The binder covers a helix and a neighbouring strand on the surface of its target, a RusA family crossover junction endodeoxyribonuclease from Acinetobacter. The helix presents basic side chains at one end, a histidine in the middle and a partly hydrophobic patch at the other end.

Target sequence: MNDELLWCEVLITPPSVNHYWIRGANKTNRLSKRAIHFVDVMKRFIEPAGYQGRVRVKIEYAPPDAKIRDIDNIVKPCFDALSKGGLILDDSQVDELLVKRLPSEKGGKLIIQVEKLKV

Starting minibinder, 72 residues: EIDEKVTAPKGDYDITFGFFEFPEDGIIEVDVFFSPPPKKKKPRYLQFEYPIEEADEAREHYQKLKKEYLLQ

The two are predicted to dock like this:
């Protein structure tokens, strides 16, 4: 367990990357309303360890229904939550990523595991 | 204002009930967040999504959740 930075399970449906950022009139990107809410929820489950080394991330996602969804649409929102929650400083620290779709569950479910990568 | 967020203490938890419209996504989210003291217990979160066309159903569920969790 000394390599584990995070293990959390949250009964949530993350936003799609397609609606995560919105472009303002000043050519600036800002988070959508739903993205801000998602990050605020996830911060409560993420300890702000400020880890600066290399990590592996595993994301398991149970969609809330049978609608067709691209599995990778939730990756950037999850990475954003990890950095904004302070677990890591930047998502460039991620060297290994596994994303797995689980059977659907009402309300959705997200399991995120982050581990230190050894030399 | 359509969005609503109400927090009330219950036992060891602060329970926050939320009703949020996300028109860009075409949905309404109704949620409940159980915030424990920071030491022993983990937070809990429940989320329910509705198409924005079902706003009356979403509002009804939001009121039901407040009644159910604050009366216990």
């Amino acid at each position: 367990m000394n390599d584990e930075l995070l293990w959390c399970e949250v009964l949530i449906t993350p936003p799609s990357v397609n609606h995560y950022w919105i472009r303002g009139a000043n050519k600036t990107n800002r988070l959508s309303k739903r993205a801000i809410h998602f990050v605020d929820v996830m911060k409560r489950f993420i300890e702000p360890a400020g880890y600066q080394g290399r990590v592996r991330v595993k994301i398991e996602y149970a969609p809330p229904d049978a609608k067709i969804r691209d599995i990778d649409n939730i990756v950037k929102p999850c990475f954003d939550a990890l950095s904004k929650g302070g677990l890591i400083l930047d998502d460039s620290q991620v060297d290994e990523l596994l994303v797995k779709r689980l059977p659907s569950e009402k309300g959705g479910k997200l399991i995120i595991q982050v581990e230190k990568l050894k030399v | 204002e359509i969005d609503e967020k109400v927090t009330a203490p219950k036992g060891d938890y602060d329970i926050t009930f939320g009703f949020f419209e996300f028109p860009e996504d075409g949905i309404i989210e109704v949620d409940v967040f159980f915030s424990p003291p920071p030491k022993k217990k983990k937070p809990r979160y429940l989320q329910f999504e509705y198409p924005i066309e079902e706003a009356d159903e979403a509002r009804e569920h939001y009121q039901k959740l407040k009644k159910e969790y604050l009366l216990q």

All structures and changes in binding described here are computed, not measured. Each variant is built on the incumbent, the best design so far, and compared with it. Residues belong to the binder unless marked as the target's.

## Variant 1: Arg44 and Leu46

The substitutions are Arg44 to Gly and Leu46 to Ile, at fourth-strand positions that graze target Phe45 and Leu11, respectively. Predicted affinity decreases sharply, and no reliable complex emerges. Glycine may destabilize the strand, though its effect cannot be separated from isoleucine's.

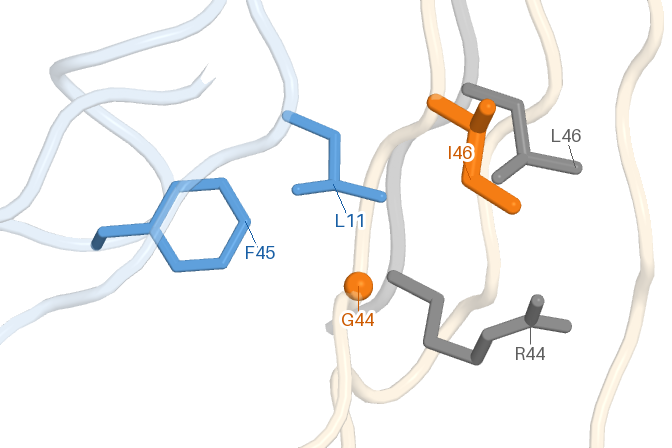
Arg44 to Gly and Leu46 to Ile near target Leu11 and Phe45, with old side chains gray, new ones orange and target residues blue. Dashes in these pictures mark polar contacts in a single prediction; only those that persist from model to model count as bonds in the text.

## Variant 2: Arg44 and His61

Arg44 to Met changes the residue grazing target Phe45, while His61 to Glu alters a helix position without steady target contact. The predicted effect is positive, and this becomes the incumbent. Met44 still only brushes target Phe45, but Phe48 now rests against target Lys106. The benefit may be indirect, and neither substitution can claim it alone.

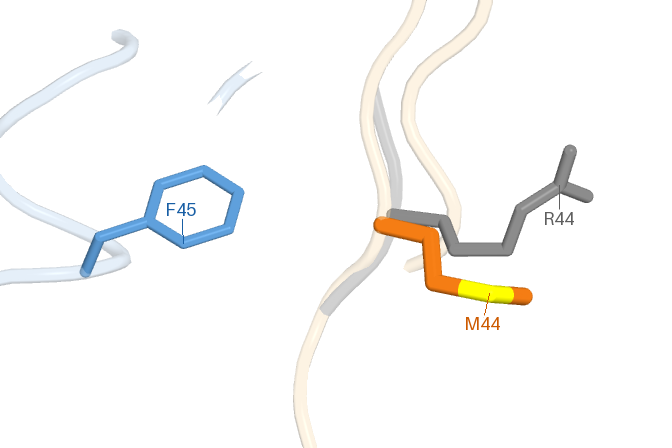
Arg44 to Met beside target Phe45.

## Variant 3: Asp3, Glu21 and Pro43

This variant combines Asp3 to Trp, Glu21 to Asp and Pro43 to Phe. Asp3 and Glu21 hold target Lys33 through a salt bridge and a backbone hydrogen bond, and Pro43 lies against target Arg44 and Phe45. It scores far below the incumbent, with no dependable binding mode. Two bulky rings may be hard to accommodate in these loops.

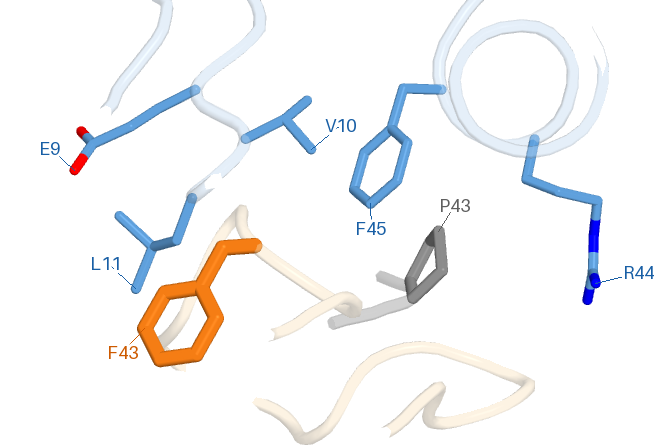
Pro43 to Phe, overlaid on the earlier pose, near target Leu11, Arg44 and Phe45.

## Variant 4: Ile27 and Glu29

Ile27 to Leu and Glu29 to Ala alter third-strand residues that meet target Arg34, by packing and by a salt bridge, respectively. Predicted affinity increases, and both are carried forward. Leu27 keeps the packing, while Ala29 loses the bridge. Glu24 gains a salt bridge to target Arg30 and Tyr45 a hydrogen bond to target His37, although some other contacts lapse. The interface may be settling into a better overall fit.

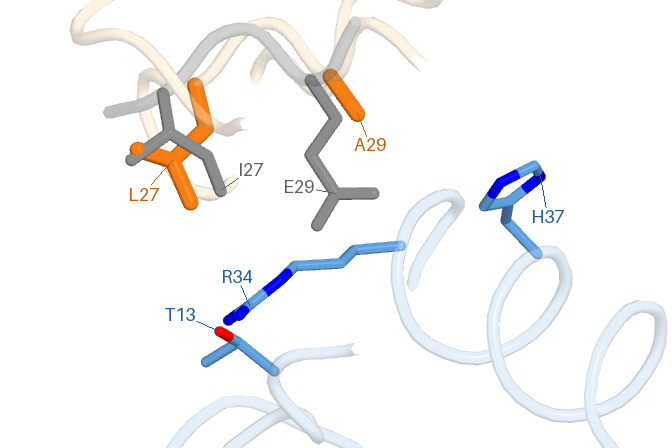
Ile27 to Leu and Glu29 to Ala near target Thr13, Arg34 and His37.

## Variant 5: Pro23 and Phe48

Pro23 to Glu replaces a loop residue skimming target Lys33, and Phe48 to Tyr modifies the ring against target Lys106. Predicted affinity is much lower. Tyr48 keeps its contact and Glu23 makes no steady one. These small differences explain little, though proline's rigidity may matter.

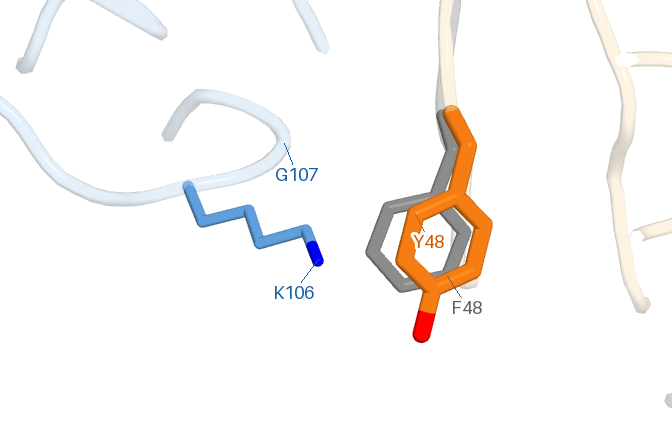
Phe48 to Tyr beside target Lys106 and Gly107.

## Variant 6: Glu24 and Leu27

Glu24 to Arg reverses a charge that pairs with target Arg30, on a residue also touching target Ile22 and Ser32. Leu27 to Ile restores the original side chain against target Arg34. The pair is expected to reduce affinity greatly. Ile27 still packs, but Arg24 retains only target Ile22, so a lost salt bridge and charge repulsion are plausible causes.

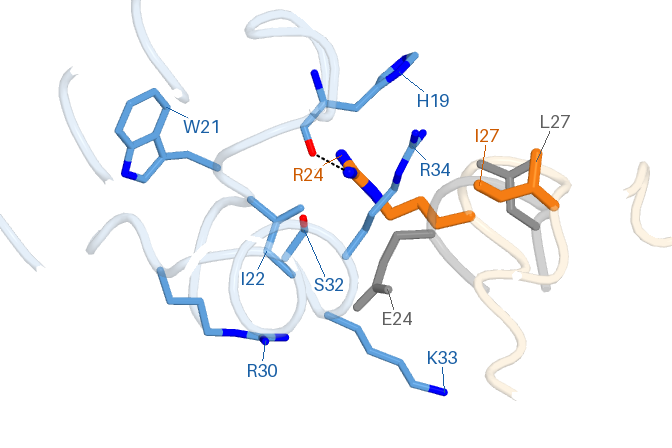
Glu24 to Arg and Leu27 to Ile near target Ile22, Arg30, Ser32 and Arg34.

## Variant 7: Asp3 and Glu21

Asp3 to Asn and Glu21 to Val change the salt-bridge and backbone hydrogen-bond partners of target Lys33. The variant scores below the incumbent. Neither new residue contacts the target steadily, which suggests a looser hold on this end of its helix.

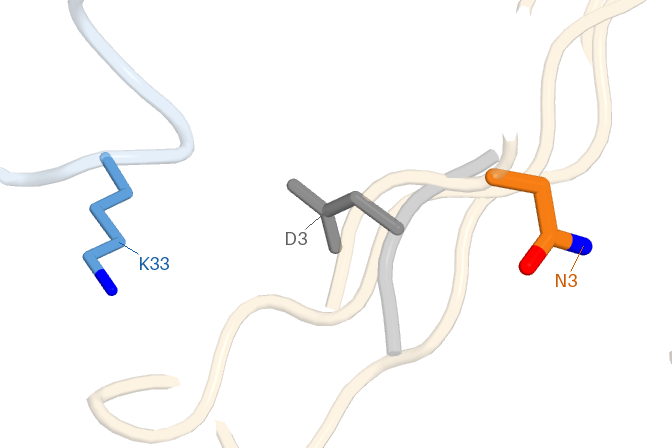
Asp3 to Asn beside target Lys33.

## Variant 8: Glu24 and Phe33

Glu24 to Arg, at the bridge to target Arg30, now accompanies Phe33 to Lys, which replaces a ring lying on target Arg44 and Phe45. The predicted effect is strongly negative, and the binder cannot be placed with confidence. Both new positive charges probably face repulsion from target arginines.

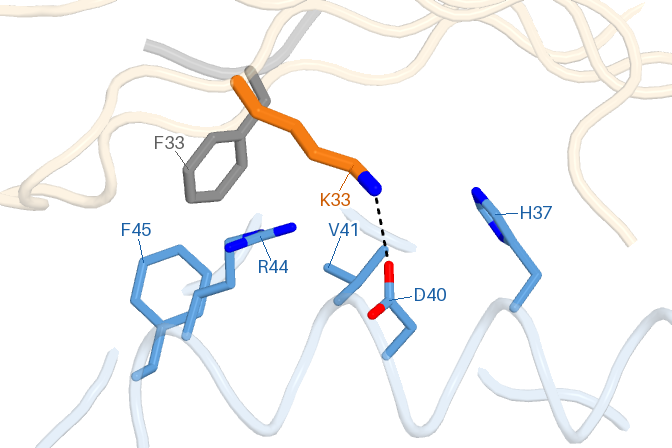
Phe33 to Lys near target Val41, Arg44 and Phe45.

## Variant 9: Glu24, Tyr45 and Gln47

The substitutions are Glu24 to Asp, Tyr45 to Trp and Gln47 to Asn. Glu24 pairs with target Arg30. Tyr45 covers target Val10, Ile12, Val41 and Phe45 and hydrogen-bonds to target His37, while Gln47 runs along target Leu11 to Thr13. Predicted affinity decreases steeply.

Asp24 loses the salt bridge and Asn47 a hydrogen bond to the backbone of target Thr13, perhaps because both are shorter. Trp45 gives up target Val10, Ile12 and His37 while gaining target Arg44, suggesting that it fits tyrosine's site poorly.

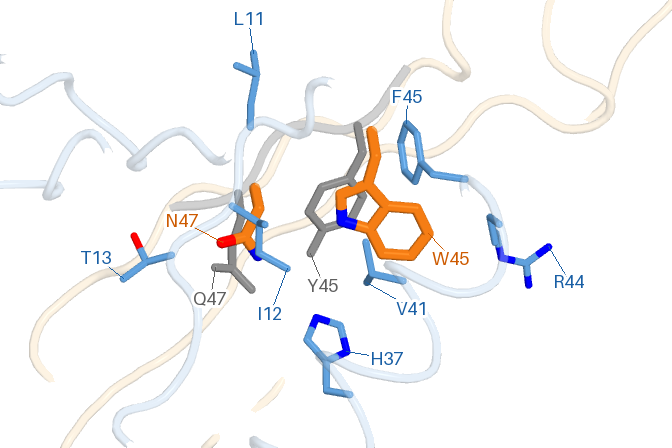
Tyr45 to Trp and Gln47 to Asn near target Ile12, Thr13, His37 and Phe45.

## Variant 10: Asp3 and Phe20

Asp3 to Trp removes an acid paired with target Lys33, and Phe20 to His changes a ring against target His37. Predicted affinity is far lower. With no trustworthy complex to inspect, contacts cannot show which substitution is responsible.

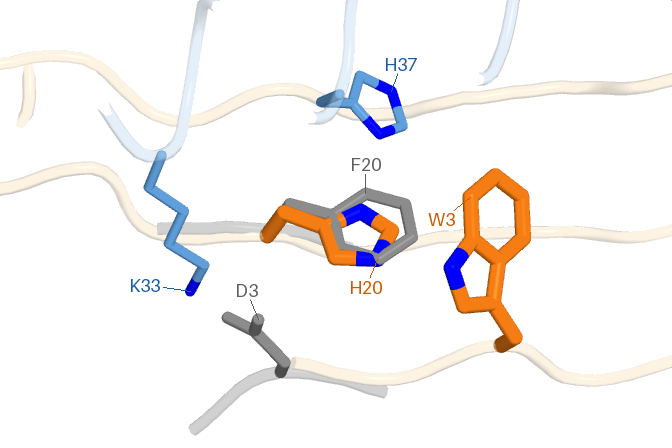
Asp3 to Trp and Phe20 to His, overlaid on the earlier pose, near target Lys33 and His37.

## Variant 11: Phe22 and Asp25

Phe22 to Leu shrinks a side chain spanning target Lys33, Arg34 and His37, and Asp25 to Asn neutralizes a residue touching target Arg34. The variant scores far below the incumbent, and its placement is uncertain. This basic stretch may favor a broad ring, a nearby negative charge, or both.

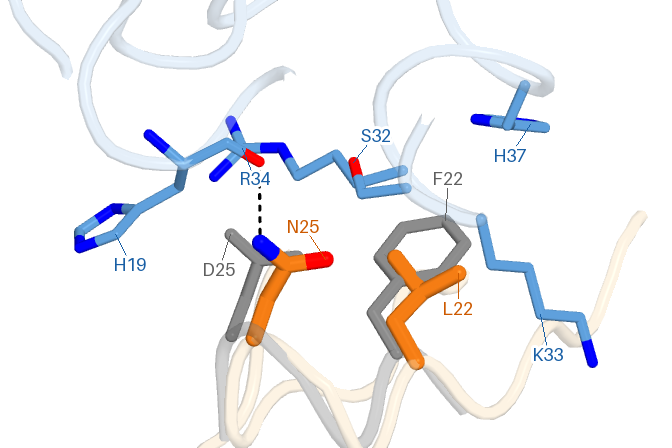
Phe22 to Leu and Asp25 to Asn near target Lys33, Arg34 and His37.

## Variant 12: Phe22 and Glu24

Phe22 to Asp takes the same ring off the target helix, while Glu24 to Gln neutralizes the partner of target Arg30. A large decrease in predicted affinity follows, with no convincing complex. An acid at position 22 may be unable to replace aromatic packing, even among basic neighbours, though Gln24 could also contribute.

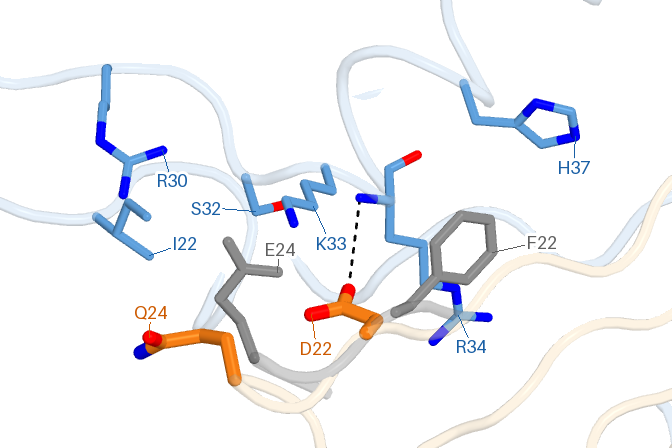
Phe22 to Asp and Glu24 to Gln near target Arg30, Lys33, Arg34 and His37.

## Variant 13: Phe20, Phe48 and Leu71

Phe20 to His and Phe48 to Leu change residues against target His37 and Lys106, respectively. Leu71 to Asn affects a helix position without steady target contact. Together they are expected to enhance affinity, and all three enter the incumbent. His20 and Leu48 keep their partners, and Phe33 regains target Val41, but the source of the gain is unclear. Since His20 is tolerated here, Trp3 is the likelier problem in variant 10.

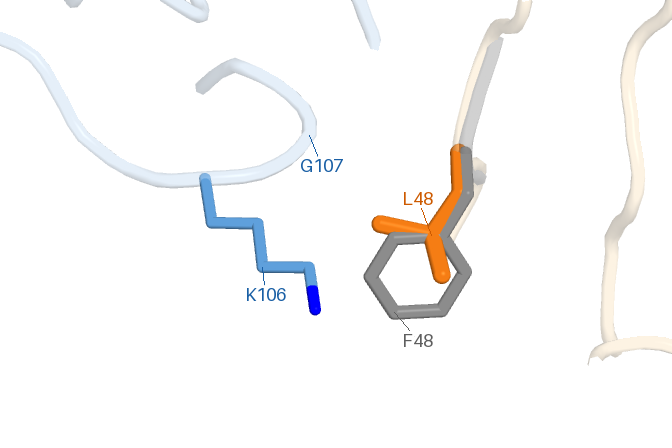
Phe48 to Leu beside target Lys106 and Gly107.

## Variant 14: Asp25 and Leu46

Asp25 to Ser and Leu46 to Val shorten residues resting on target Arg34 and Leu11, respectively. The predicted effect is strongly negative. Both contacts persist, yet Asp3 and Glu21 lose their bonds to target Lys33, and Phe33 leaves target Val41. The smaller side chains may shift how the binder sits.

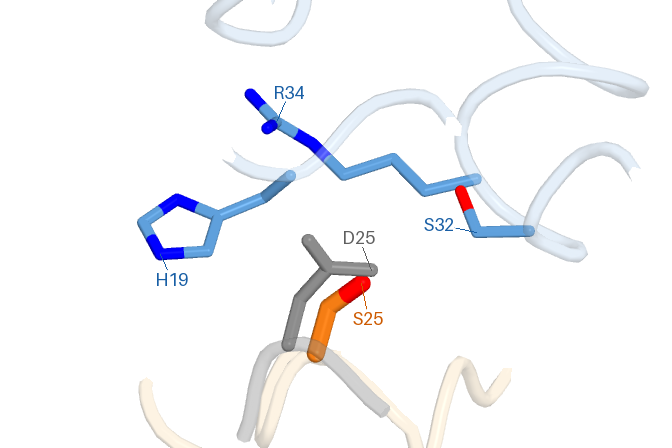
Asp25 to Ser near target His19, Ser32 and Arg34.

## Variant 15: Asp3, Phe33 and Glu49

Asp3 to Ile and Glu49 to Arg replace acids paired with target Lys33 and Arg34. Phe33 to Glu replaces the ring on target Val41, Arg44 and Phe45. Predicted affinity is much lower, and no clear binding mode remains. Lost salt bridges and a charge on the hydrophobic patch could each contribute.

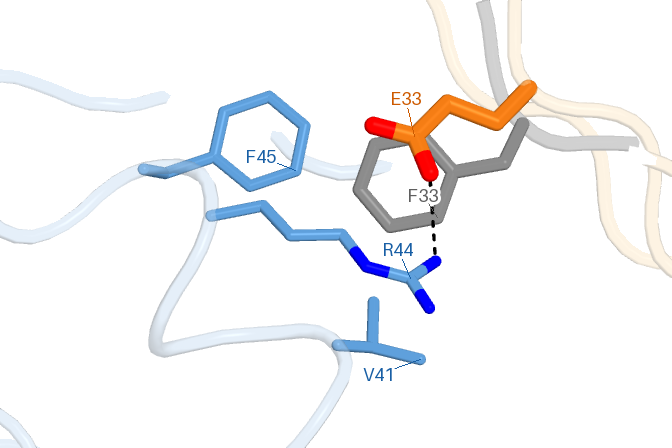
Phe33 to Glu near target Val41, Arg44 and Phe45.

## Variant 16: Asp3 and Phe33

Asp3 to Asn and Phe33 to Leu revisit the bridge to target Lys33 and the ring on that patch. Predicted affinity is essentially unchanged, so the incumbent stays. The bridge disappears and Leu33 touches only target Arg44. New hydrogen bonds, from Glu24 to the backbone of target Lys33 and from Gln47 to target His37, may compensate.

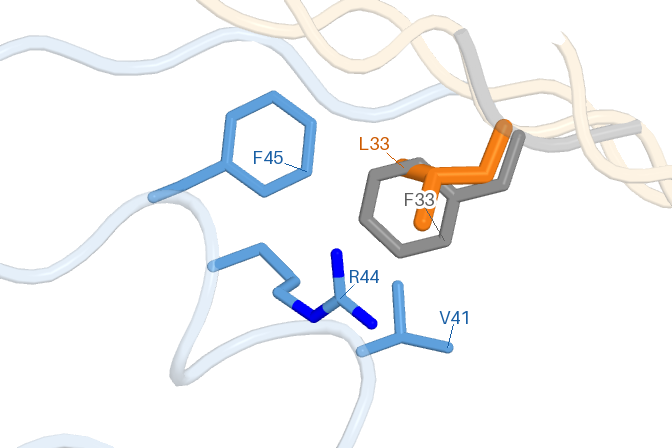
Phe33 to Leu near target Val41, Arg44 and Phe45.

## Variant 17: Glu24 and Phe33

Glu24 to Leu removes the charge facing target Arg30, and Phe33 to Tyr adds a hydroxyl to the ring on target Val41, Arg44 and Phe45. Predicted affinity decreases. Leu24 touches target Ile22 but cannot form the bridge, Tyr33 loses target Val41, and Ser35 loses its hydrogen bond to target Arg44. Either substitution could be responsible.

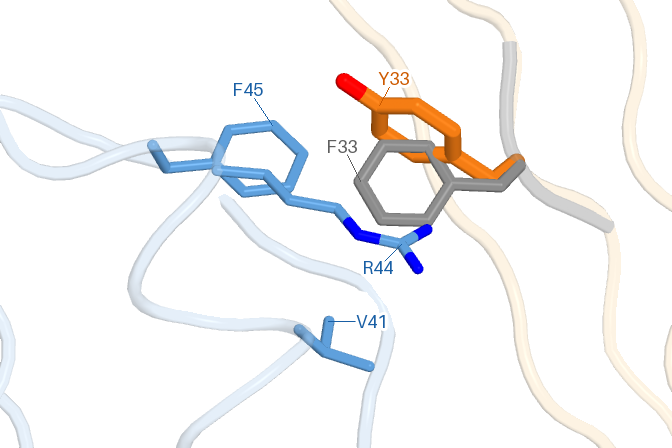
Phe33 to Tyr near target Val41, Arg44 and Phe45.

## Variant 18: Lys42, Leu46 and Leu48

The substitutions are Lys42 to Trp, Leu46 to Ile and Leu48 to Asn. Lys42 grazes target Trp7, and the leucines lie against target Leu11 and Lys106. The variant scores far below the incumbent. Trp42 finds no steady partner, while Ile46 and Asn48 make only glancing contacts, suggesting looser packing along the fourth strand.

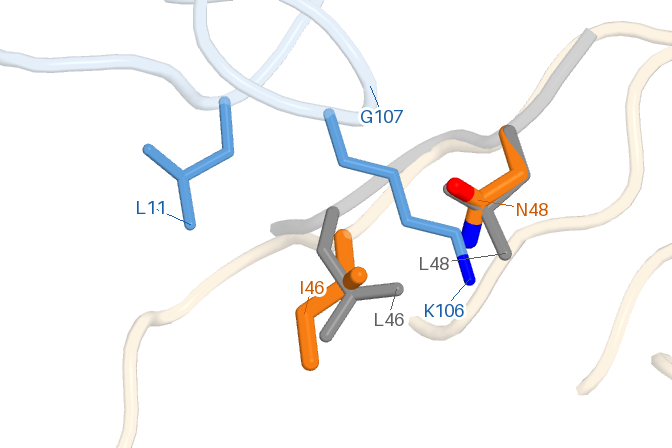
Leu46 to Ile and Leu48 to Asn near target Leu11, Lys106 and Gly107.

## The resulting design

Variant 13 is the best overall, with a confidently modelled interface and predicted affinity far above the start. It carries Phe20 to His, Ile27 to Leu, Glu29 to Ala, Arg44 to Met, Phe48 to Leu, His61 to Glu and Leu71 to Asn.

Final sequence: EIDEKVTAPKGDYDITFGFHEFPEDGLIAVDVFFSPPPKKKKPMYLQLEYPIEEADEAREEYQKLKKEYLNQ

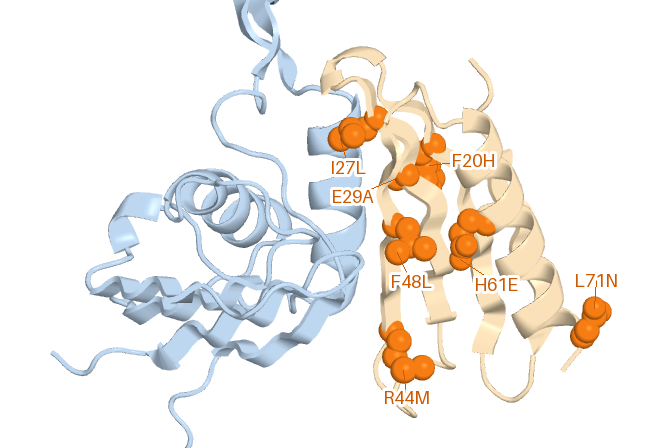
The final complex, with the target pale blue, the binder pale orange and side chains that differ from the start as orange spheres.

## What this target wants

Because substitutions always come in groups, preferences at single positions are inferences. Around the basic end of the target helix, the predictions favor acids: Glu24 for target Arg30, and Asp25 and Glu49 near target Arg34. Every variant replacing Glu24 scores lower, whereas the salt bridges of Glu29 and Asp3 can be given up in some combinations.

The predictions also favor aromatic Phe22 across the target helix and Tyr45 between that helix and the target strand. The backbones of Tyr45 and Gln47 hydrogen-bond to target Leu11, with leucines at 46 and 48 packing alongside. Position 33 suits a nonpolar side chain, Phe or Leu, and position 20 accepts His or Phe.

The changes to avoid, on these predictions, are positive charges facing the target's arginines, either charge at position 33, tryptophan at 3 or 45, beta-branched residues at 46, and loss of the ring at 22.